The target is the sulfur carrier protein ThiS from Bacillales.

Target sequence: MNLIINSDEVLVDDAVSTVADLLSYFELDQKVAIVELNRVILEKSKHADARLANGDVVEIVHFVGGG

Starting nanobody, numbered sequentially along the chain: EVQLLESGGGLVQAGDSLRLSCAASGRTVTIIYVGWFRQAPGKEREFVAAIMRVLGITYYADSVKGRFTISRDNAKNTVYLQMNSLKPEDTAIYYCAAALGPHKRDVPNPNFYKYWGQGTQVTVSS

Here is the predicted structure of the unmutated complex.
């Protein structure tokens, strides 16, 4: 699956199907402040249900060294 | 389908700095991590540093923390290793390596990395 993540194109494993899967793939489950999928901010409770498609645009804000 | 080319190695004196470059070509969108490893004569290949290409998250061996900085320029498909305060113990062939995704995430493990460059020699004299 091809995604655009923080403005960079990346090919991720096809086993990644949801936003929650994507965060786990990058080991960010506990480090993420904000996820925006196709310009829509997603609440954490919706990450497991938000499905990804080829060409989706994802913006991830993550904690680095506490913030 | 990914090719890596290191450059920037050389002969320097203790206390000097060098910057290594790793230029990636081919299917670079498949790269998740770029790492630097080094191998001194008679020693095993050792992890130096790595960076996640998309998110910029960095990893360092304890022996280089505070002296080395890894960075990326994704527009150029290039990763840099800035090596400051070089010591004779840093003398090695430095290899760039690319990992295409987390299977069992073990960033310091050379078996995590699928593609490898030819290496560039760094020699630090006292």
């Amino acid at each position: 699956m091809n995604l655009i993540i923080n403005s960079d194109e990346v090919l991720v494993d096809d086993a990644v199907s949801t936003v929650a899967d994507l965060l786990s793939y990058f080991e960010l489950d506990q480090k993420v402040a904000i996820v925006e999928l196709n310009r829509v901010i997603l609440e954490k409770s919706k990450h497991a249900d938000a499905r990804l498609a080829n060409g989706d645009v994802v913006e991830i804000v993550h904690f680095v060294g506490g913030g | 389908e990914v090719q890596l080319l290191e450059s920037g190695g050389g002969l320097v004196q203790a206390g000097d700095s060098l910057r290594l470059s790793c230029a990636a070509s081919g299917r670079t969108v498949t790269i998740i991590y770029v790492g630097w490893f080094r191998q001194a004569p008679g020693k095993e290949r050792e992890f130096v540093a790595a960076i996640m290409r998309v998110l910029g998250i960095t990893y360092y061996a304890d022996s280089v923390k505070g002296r080395f900085t890894i960075s990326r320029d994704n527009a150029k498909n290039t990763v840099y290793l800035q090596m400051n305060s070089l010591k004779p113990e840093d003398t090695a062939i430095y290899y760039c390596a690319a990992a295409l995704g987390p299977h069992k995430r073990d960033v310091p493990n050379p078996n995590f990395y699928k593609y490898w460059g030819q290496g560039t020699q760094v020699t630090v004299s006292s």

All structures and effects described here come from computational prediction, and real binding may differ.

## Aspartate at 55

The binder's Leu55, in CDR2, rests against the target's Phe26 and Leu28. Should replacing it with Asp be avoided?

Yes, predicted binding drops sharply, and the starting design remains the parent. The candidate finds no reliable pose, probably because burying a charge among hydrophobic side chains is costly.

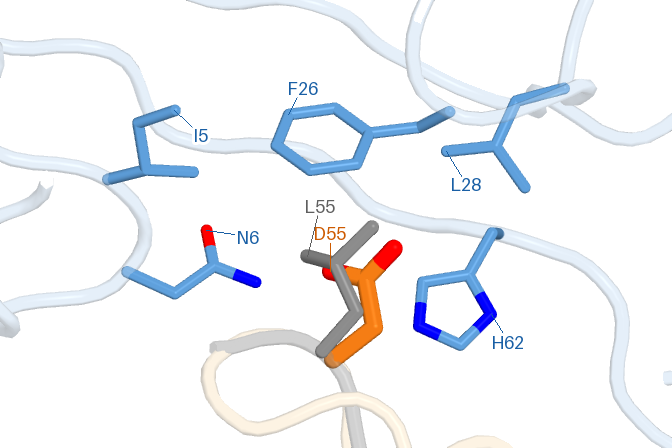
Leu55 to Asp, laid onto the parent's pose near the target's Phe26 and Leu28, with the old side chain gray, the new one orange and target residues blue. Throughout, dashed lines are the polar contacts of just the one model drawn; the discussion ignores those that don't recur across predictions.

## Proline at 55

Would Leu55 to Pro, at the same hydrophobic spot, be expected to bind better or worse than the parent?

Far worse, again without a convincing pose. Proline is uncharged, but it has less reach than leucine and constrains the backbone, either of which could spoil the fit.

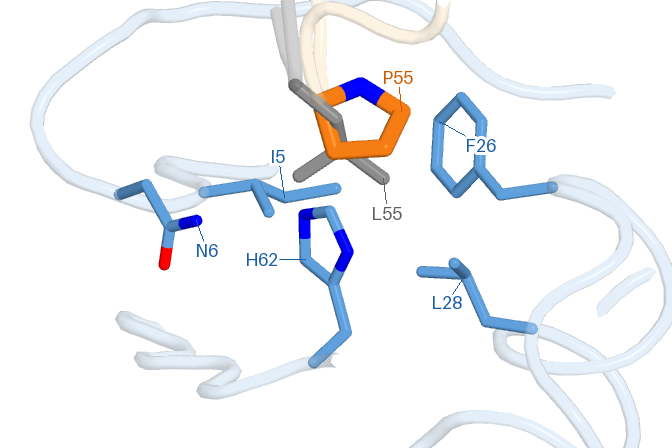
Leu55 to Pro beside the target's Phe26, Leu28 and His62.

## Positions 31 and 53

The binder's Ile31, in CDR1, grazes the target's Val10, while Arg53, in CDR2, hydrogen-bonds to the backbone of the target's Glu9. True or false: Ile31 to Thr with Arg53 to Ser changes predicted binding very little.

False; it deteriorates greatly, and the placement becomes uncertain. Serine is probably too short to keep arginine's bond, though both replacements may contribute.

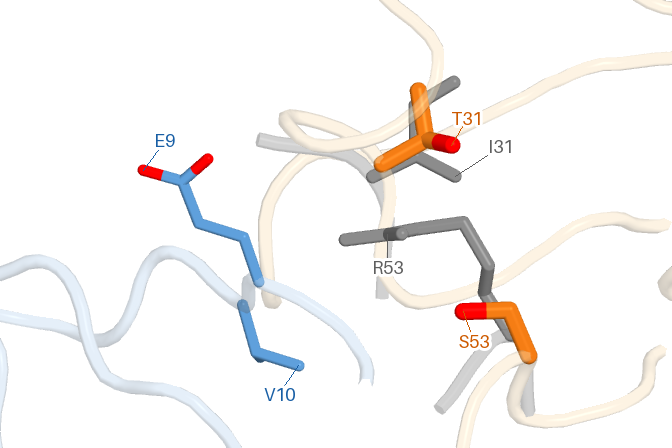
Arg53 to Ser and Ile31 to Thr near the target's Glu9 and Val10.

## Positions 57 and 105

The binder's Ile57, in CDR2, leans on the target's His62, and Arg105, in CDR3, forms a salt bridge with the target's Glu27. Should Ile57 to Val with Arg105 to Gly be avoided?

Not necessarily; the pair is predicted to be neutral, and the parent stays. Both smaller residues only brush their partners, while the binder's Leu55 picks up contact with His62. That may compensate, or the salt bridge may be worth little.

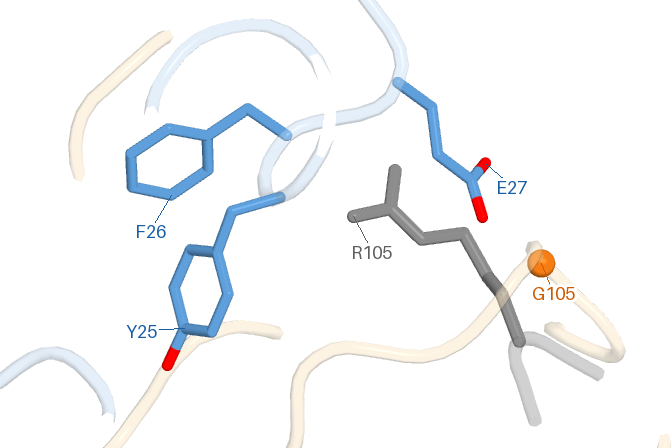
Arg105 to Gly near the target's Tyr25, Phe26 and Glu27.

## Valine at 32

The binder's Ile32, in CDR1, lightly touches the target's Val10, Leu11, Tyr25 and Phe26. Would Ile32 to Val bind better or worse than the parent?

Worse, by prediction. Valine retains only the faint contacts with Tyr25 and Phe26, suggesting that isoleucine's extra carbon helps fill the space between the target's strand and helix.

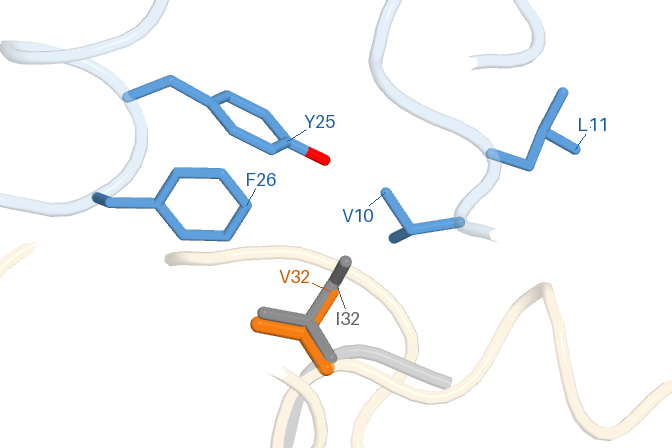
Ile32 to Val among the target's Val10, Leu11, Tyr25 and Phe26.

## Positions 29 and 55

The binder's Val29, in CDR1, sits against the target's Glu9 and makes a backbone-to-backbone hydrogen bond with its Leu11. True or false: Val29 to Met with Leu55 to Val, at the Phe26 and Leu28 contact, leaves modelled binding much the same.

False; it weakens. Met29 preserves the old contacts. Val55 keeps Leu28 and hydrogen-bonds to the target's His62 through its backbone, but loses Phe26. At the target's Asp8, salt bridges from the binder's Arg53 and Arg72 replace the contacts of framework Asn74. Losing Phe26 is a plausible cause, but the replacements cannot be separated.

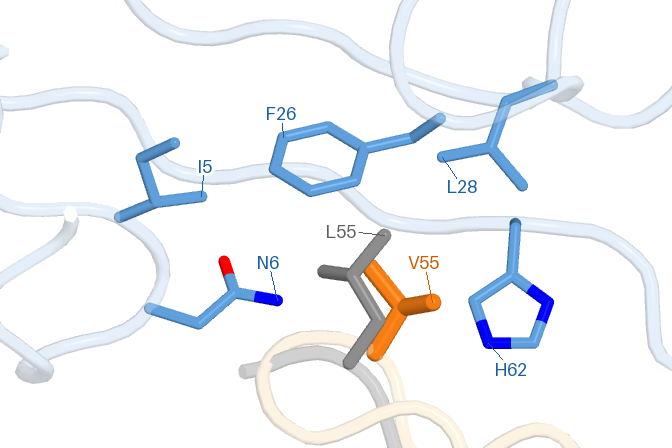
Leu55 to Val near the target's Phe26, Leu28 and His62.

## Positions 27 and 102

The binder's Arg27, in CDR1, skims the target's Leu11, and Pro102, in CDR3, lies against the target's Tyr25. Should Arg27 to Leu with Pro102 to Trp be avoided?

Yes, computed binding falls. Leu27 makes no lasting contact, while Trp102 covers the target's Tyr25 and Glu27. The added contact does not explain a loss; perhaps the loop needs proline's rigidity, or Arg27 matters more than it appears to.

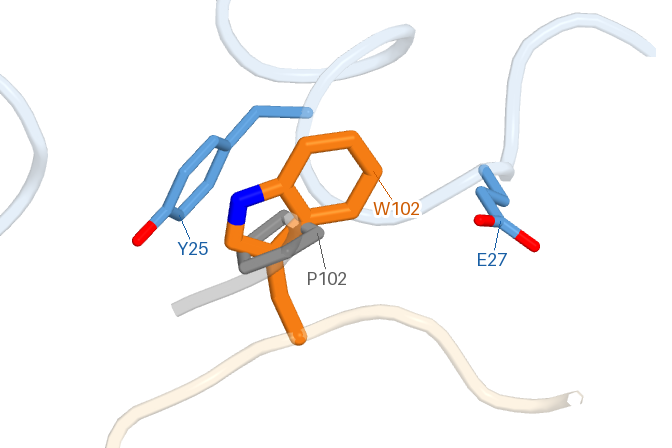
Pro102 to Trp beside the target's Tyr25 and Glu27.

## Positions 29 and 104

The binder's Val29 meets the target's Glu9 and Leu11, whereas Lys104, in CDR3, has no stable partner. Would Val29 to Ala with Lys104 to Ser bind better or worse than the parent?

Better, in the prediction, and this candidate becomes the parent. Ala29 keeps valine's contacts, Ser104 hydrogen-bonds to the target's Glu27 through both backbone and side chain, and the binder's Leu55 gains contact with the target's His62. The new bonds are an appealing explanation, though neither replacement is tried alone.

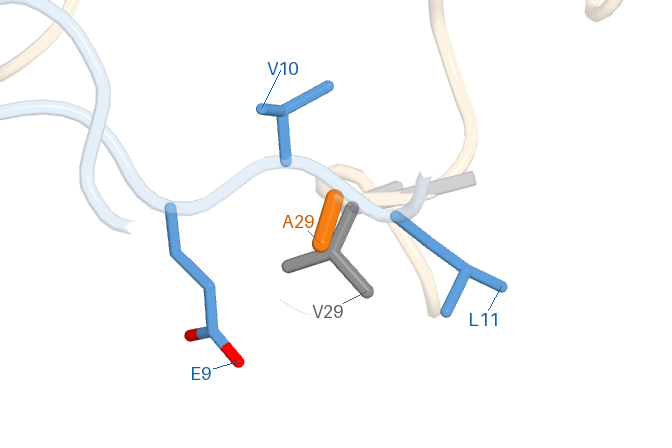
Val29 to Ala beside the target's Glu9, Val10 and Leu11.

## Tyrosine at 29

The binder's Ala29 touches the target's Glu9 and holds the backbone bond to Leu11. True or false: Ala29 to Tyr makes little difference to expected binding.

False; it improves, and Tyr29 is carried forward in the new parent. Tyrosine keeps both interactions and also lies against Leu11, so covering more of this strand probably helps.

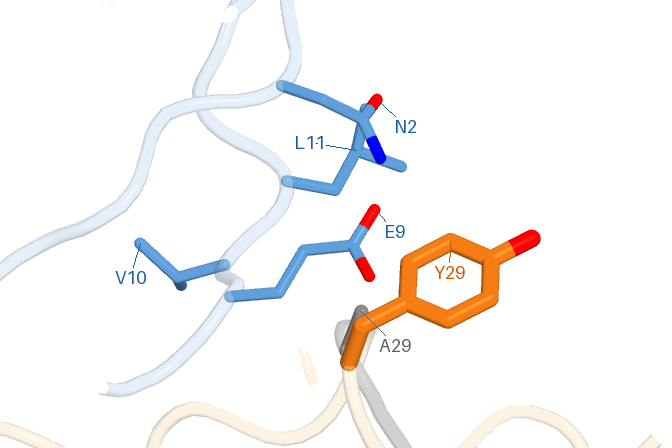
Ala29 to Tyr near the target's Asn2, Glu9 and Leu11.

## Positions 103 and 104

In the binder's CDR3, His103 just reaches the target's Glu27, and Ser104 hydrogen-bonds to it. Should His103 to Asp with Ser104 to Arg be avoided?

Yes, predicted binding declines. Arg104 gains a salt bridge with Glu27 and bonds to the target's backbone at Phe26 and Glu27, but also approaches its positive Lys31. Asp103 puts negative charge beside Glu27. These two repulsions may outweigh the gains.

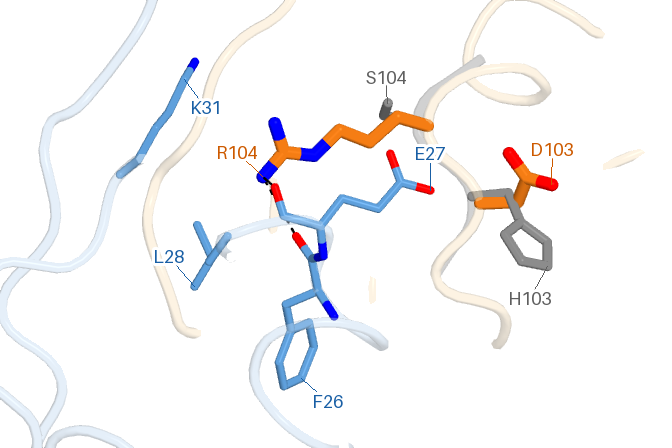
Ser104 to Arg and His103 to Asp near the target's Phe26, Glu27 and Lys31.

## Positions 29 and 59

The binder's Tyr29 covers the target's Glu9 and Leu11, while Tyr59, in CDR2, makes no consistent contact. Would Tyr29 to Asn with Tyr59 to Thr bind better or worse than the parent?

Neither; the prediction is about the same, and the parent stays. Asn29 loses the packing on Leu11 but keeps the backbone bond and adds a hydrogen bond to the target's Asn2, possibly an even trade. Thr59 also stays clear of the target.

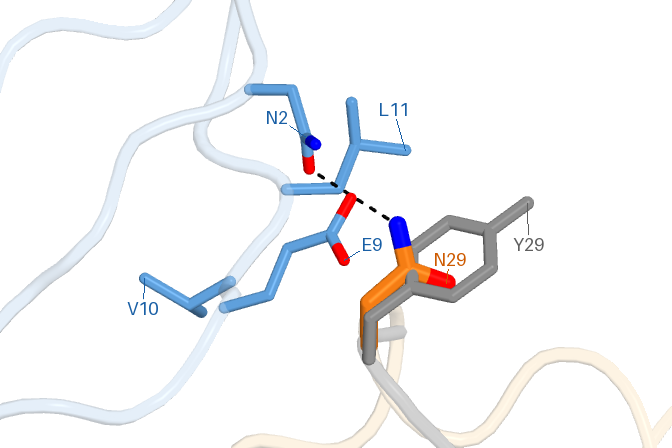
Tyr29 to Asn near the target's Asn2, Glu9 and Leu11.

## Phenylalanine at 29

True or false: Tyr29 to Phe, which removes the hydroxyl from the binder's ring over the target's Glu9 and Leu11, hardly changes modelled binding.

True, and the parent keeps Tyr29. Phenylalanine makes the same contacts, so the hydroxyl appears dispensable.

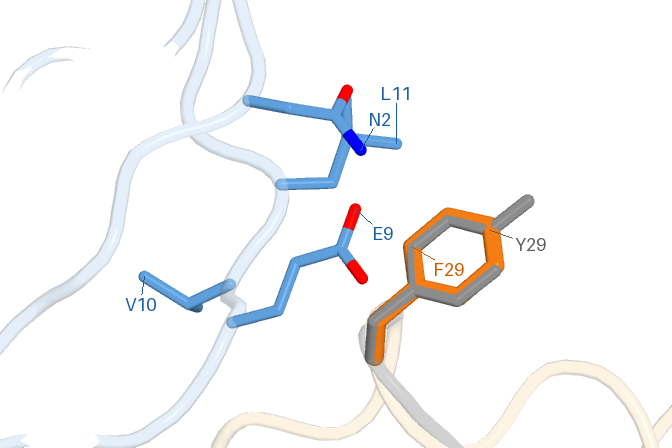
Tyr29 to Phe beside the target's Glu9, Val10 and Leu11.

## Tryptophan at 59

The binder's Tyr59 has no regular partner on the target. Should replacing it with Trp be avoided?

Yes, binding is expected to drop. Tryptophan makes no persistent contact either, so the contacts leave this result unexplained.

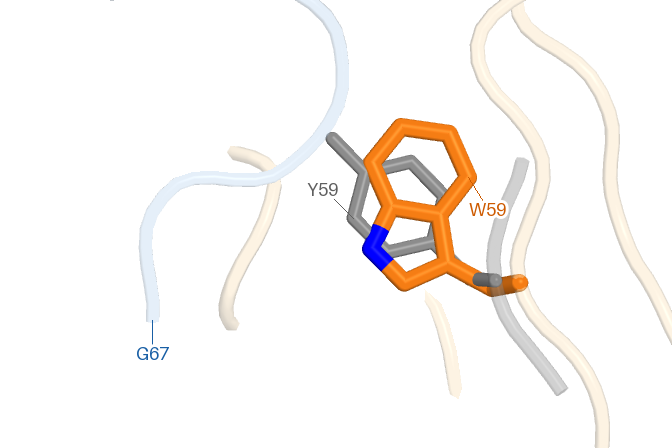
Tyr59 to Trp with the target's Gly67.

## Positions 59 and 103

The binder's Tyr59 stands apart from the target, and His103 grazes the target's Glu27. Would Tyr59 to Ala with His103 to Arg bind better or worse than the parent?

Better, as modelled, and both pass into the new parent. Ala59 makes no steady contact, Arg103 still only grazes Glu27, and the binder's Leu55 loses its packing on the target's Leu28. Contacts do not account for the gain. Positive charge near Glu27 may help, but the credit cannot be divided.

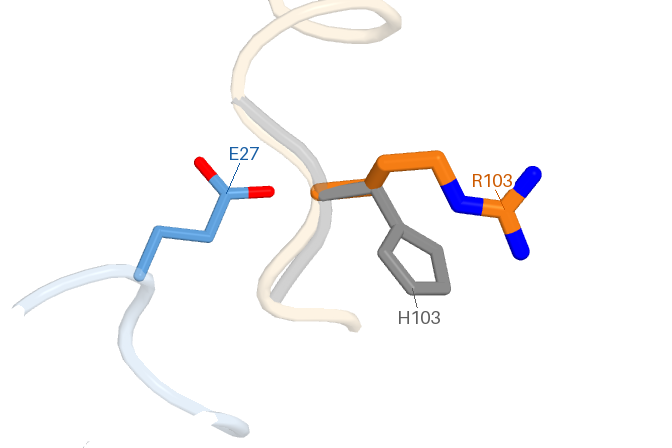
His103 to Arg near the target's Glu27.

## Positions 53 and 57

The binder's Arg53 bonds to the backbone of the target's Glu9, and Ile57 rests on its His62. True or false: Arg53 to Lys with Ile57 to Leu changes predicted binding very little.

False; it deteriorates severely. Leu57 keeps His62, but Lys53 loses the bond and merely brushes the target's Asp8. The binder's Val54 shifts from the target's Asp8 and Val10 to Ile5, and Leu55 regains Leu28. Positive charge alone seems insufficient at 53, although Leu57 may share responsibility.

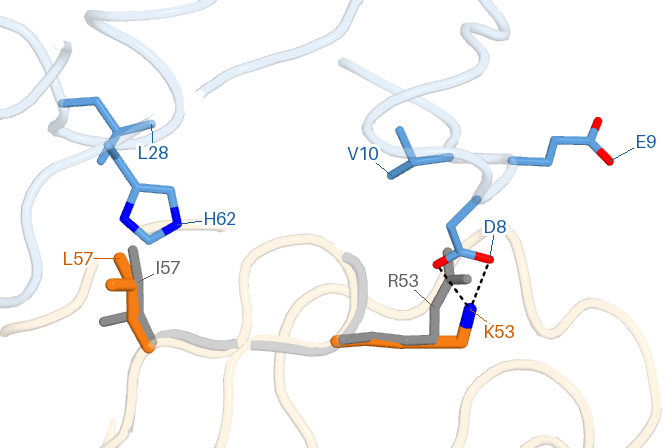
Ile57 to Leu and Arg53 to Lys near the target's Asp8, Glu9 and His62.

## Leucine at 54

The binder's Val54, in CDR2, nestles against the target's Asp8, Val10 and Phe26. Should Val54 to Leu be avoided?

Yes, computed binding falls steeply. Leucine keeps those partners and adds the target's Ile5, but the binder's Leu55 trades the target's Ile60 for Leu28. The site probably has room for valine, while a longer side chain nudges the loop out of place.

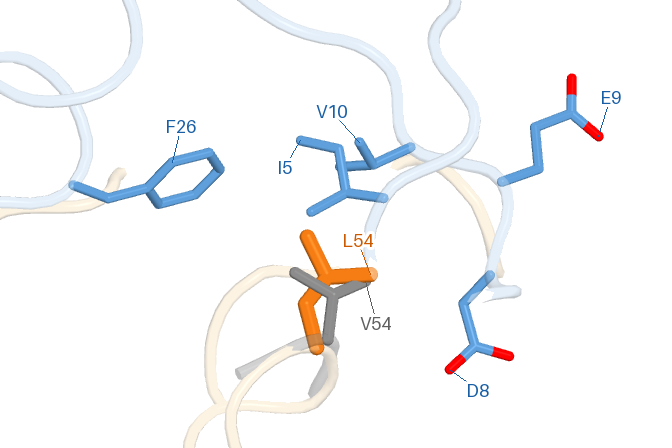
Val54 to Leu among the target's Ile5, Asp8, Val10 and Phe26.

## Tryptophan at 53

Consider again the binder's Arg53, bonded to the backbone of the target's Glu9. Would Arg53 to Trp bind better or worse than the parent?

Far worse, by prediction. Tryptophan loses that bond and only skims the target's Asp8, and a new salt bridge from the binder's Arg72 to Asp8 does not compensate. This single replacement suggests that arginine's long reach and hydrogen-bonding tip matter, consistent with the serine and lysine candidates.

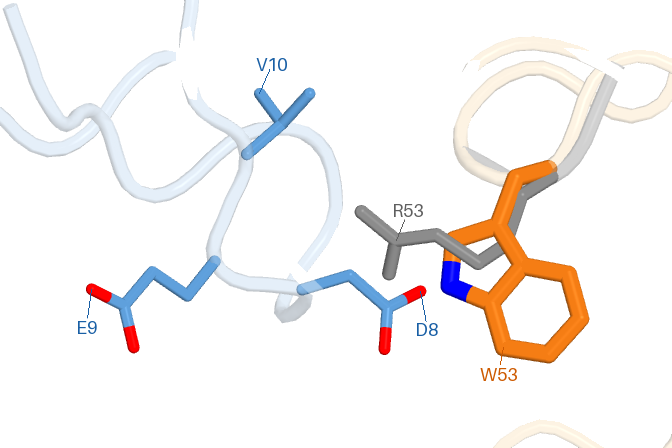
Arg53 to Trp near the target's Asp8, Glu9 and Val10.

## Glutamate at 55

The binder's Leu55 now packs against the target's Phe26 and Ile60, with a backbone hydrogen bond to His62. True or false: Leu55 to Glu has little effect on expected binding.

False; it deteriorates greatly, leaving no dependable pose. Glutamate is longer than aspartate, but probably pays the same price for bringing charge into a hydrophobic patch.

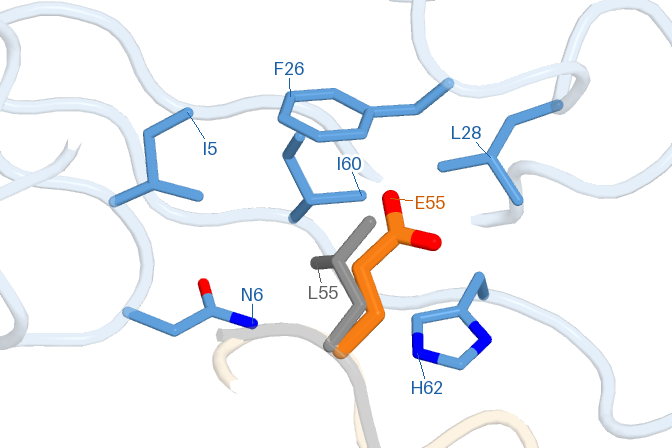
Leu55 to Glu, laid onto the parent's pose near the target's Phe26, Ile60 and His62.

## What the target wants

The best design carries Val29 to Tyr, Tyr59 to Ala, His103 to Arg and Lys104 to Ser. It is predicted to bind far better than the starting design, with a confidently modelled interface.

Final sequence: EVQLLESGGGLVQAGDSLRLSCAASGRTYTIIYVGWFRQAPGKEREFVAAIMRVLGITAYADSVKGRFTISRDNAKNTVYLQMNSLKPEDTAIYYCAAALGPRSRDVPNPNFYKYWGQGTQVTVSS

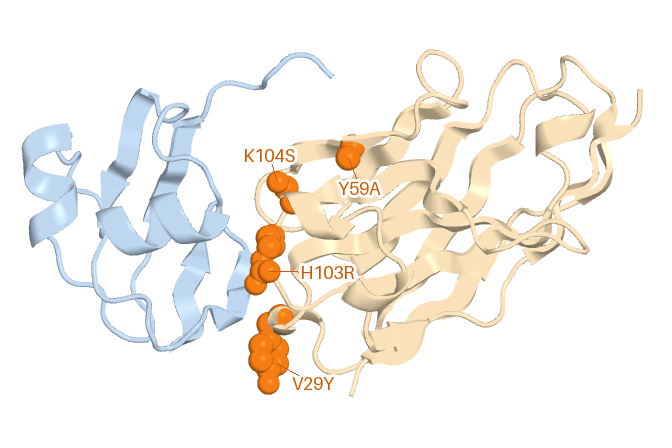
The final complex, with the target pale blue, the binder pale orange and side chains that differ from the start as orange spheres.

The predictions favor a closely fitted hydrophobic group around the target's Phe26, made of the binder's Ile32, Met52, Val54 and Leu55. Avoid shortening 32, lengthening 54, or putting an acid or proline at 55. Beside this group, the binder's Ile57 meets the target's His62.

Along the target's strand, they favor the binder's Arg53 for its bond to the Glu9 backbone, with framework Asn74 bonded to Asp8. Binder position 29 keeps its backbone bond to the target's Leu11 with every side chain tried; Tyr and Phe suit it, and Asn may serve too.

In CDR3, the favored arrangement has Pro102 on the target's Tyr25, and Arg103 and the small, polar Ser104 by its Glu27, though this evidence comes from paired replacements. Avoid like charges near the target's Glu27 and Lys31, and tryptophan at binder position 59. Throughout, the predictions reward a good fit more reliably than added contact.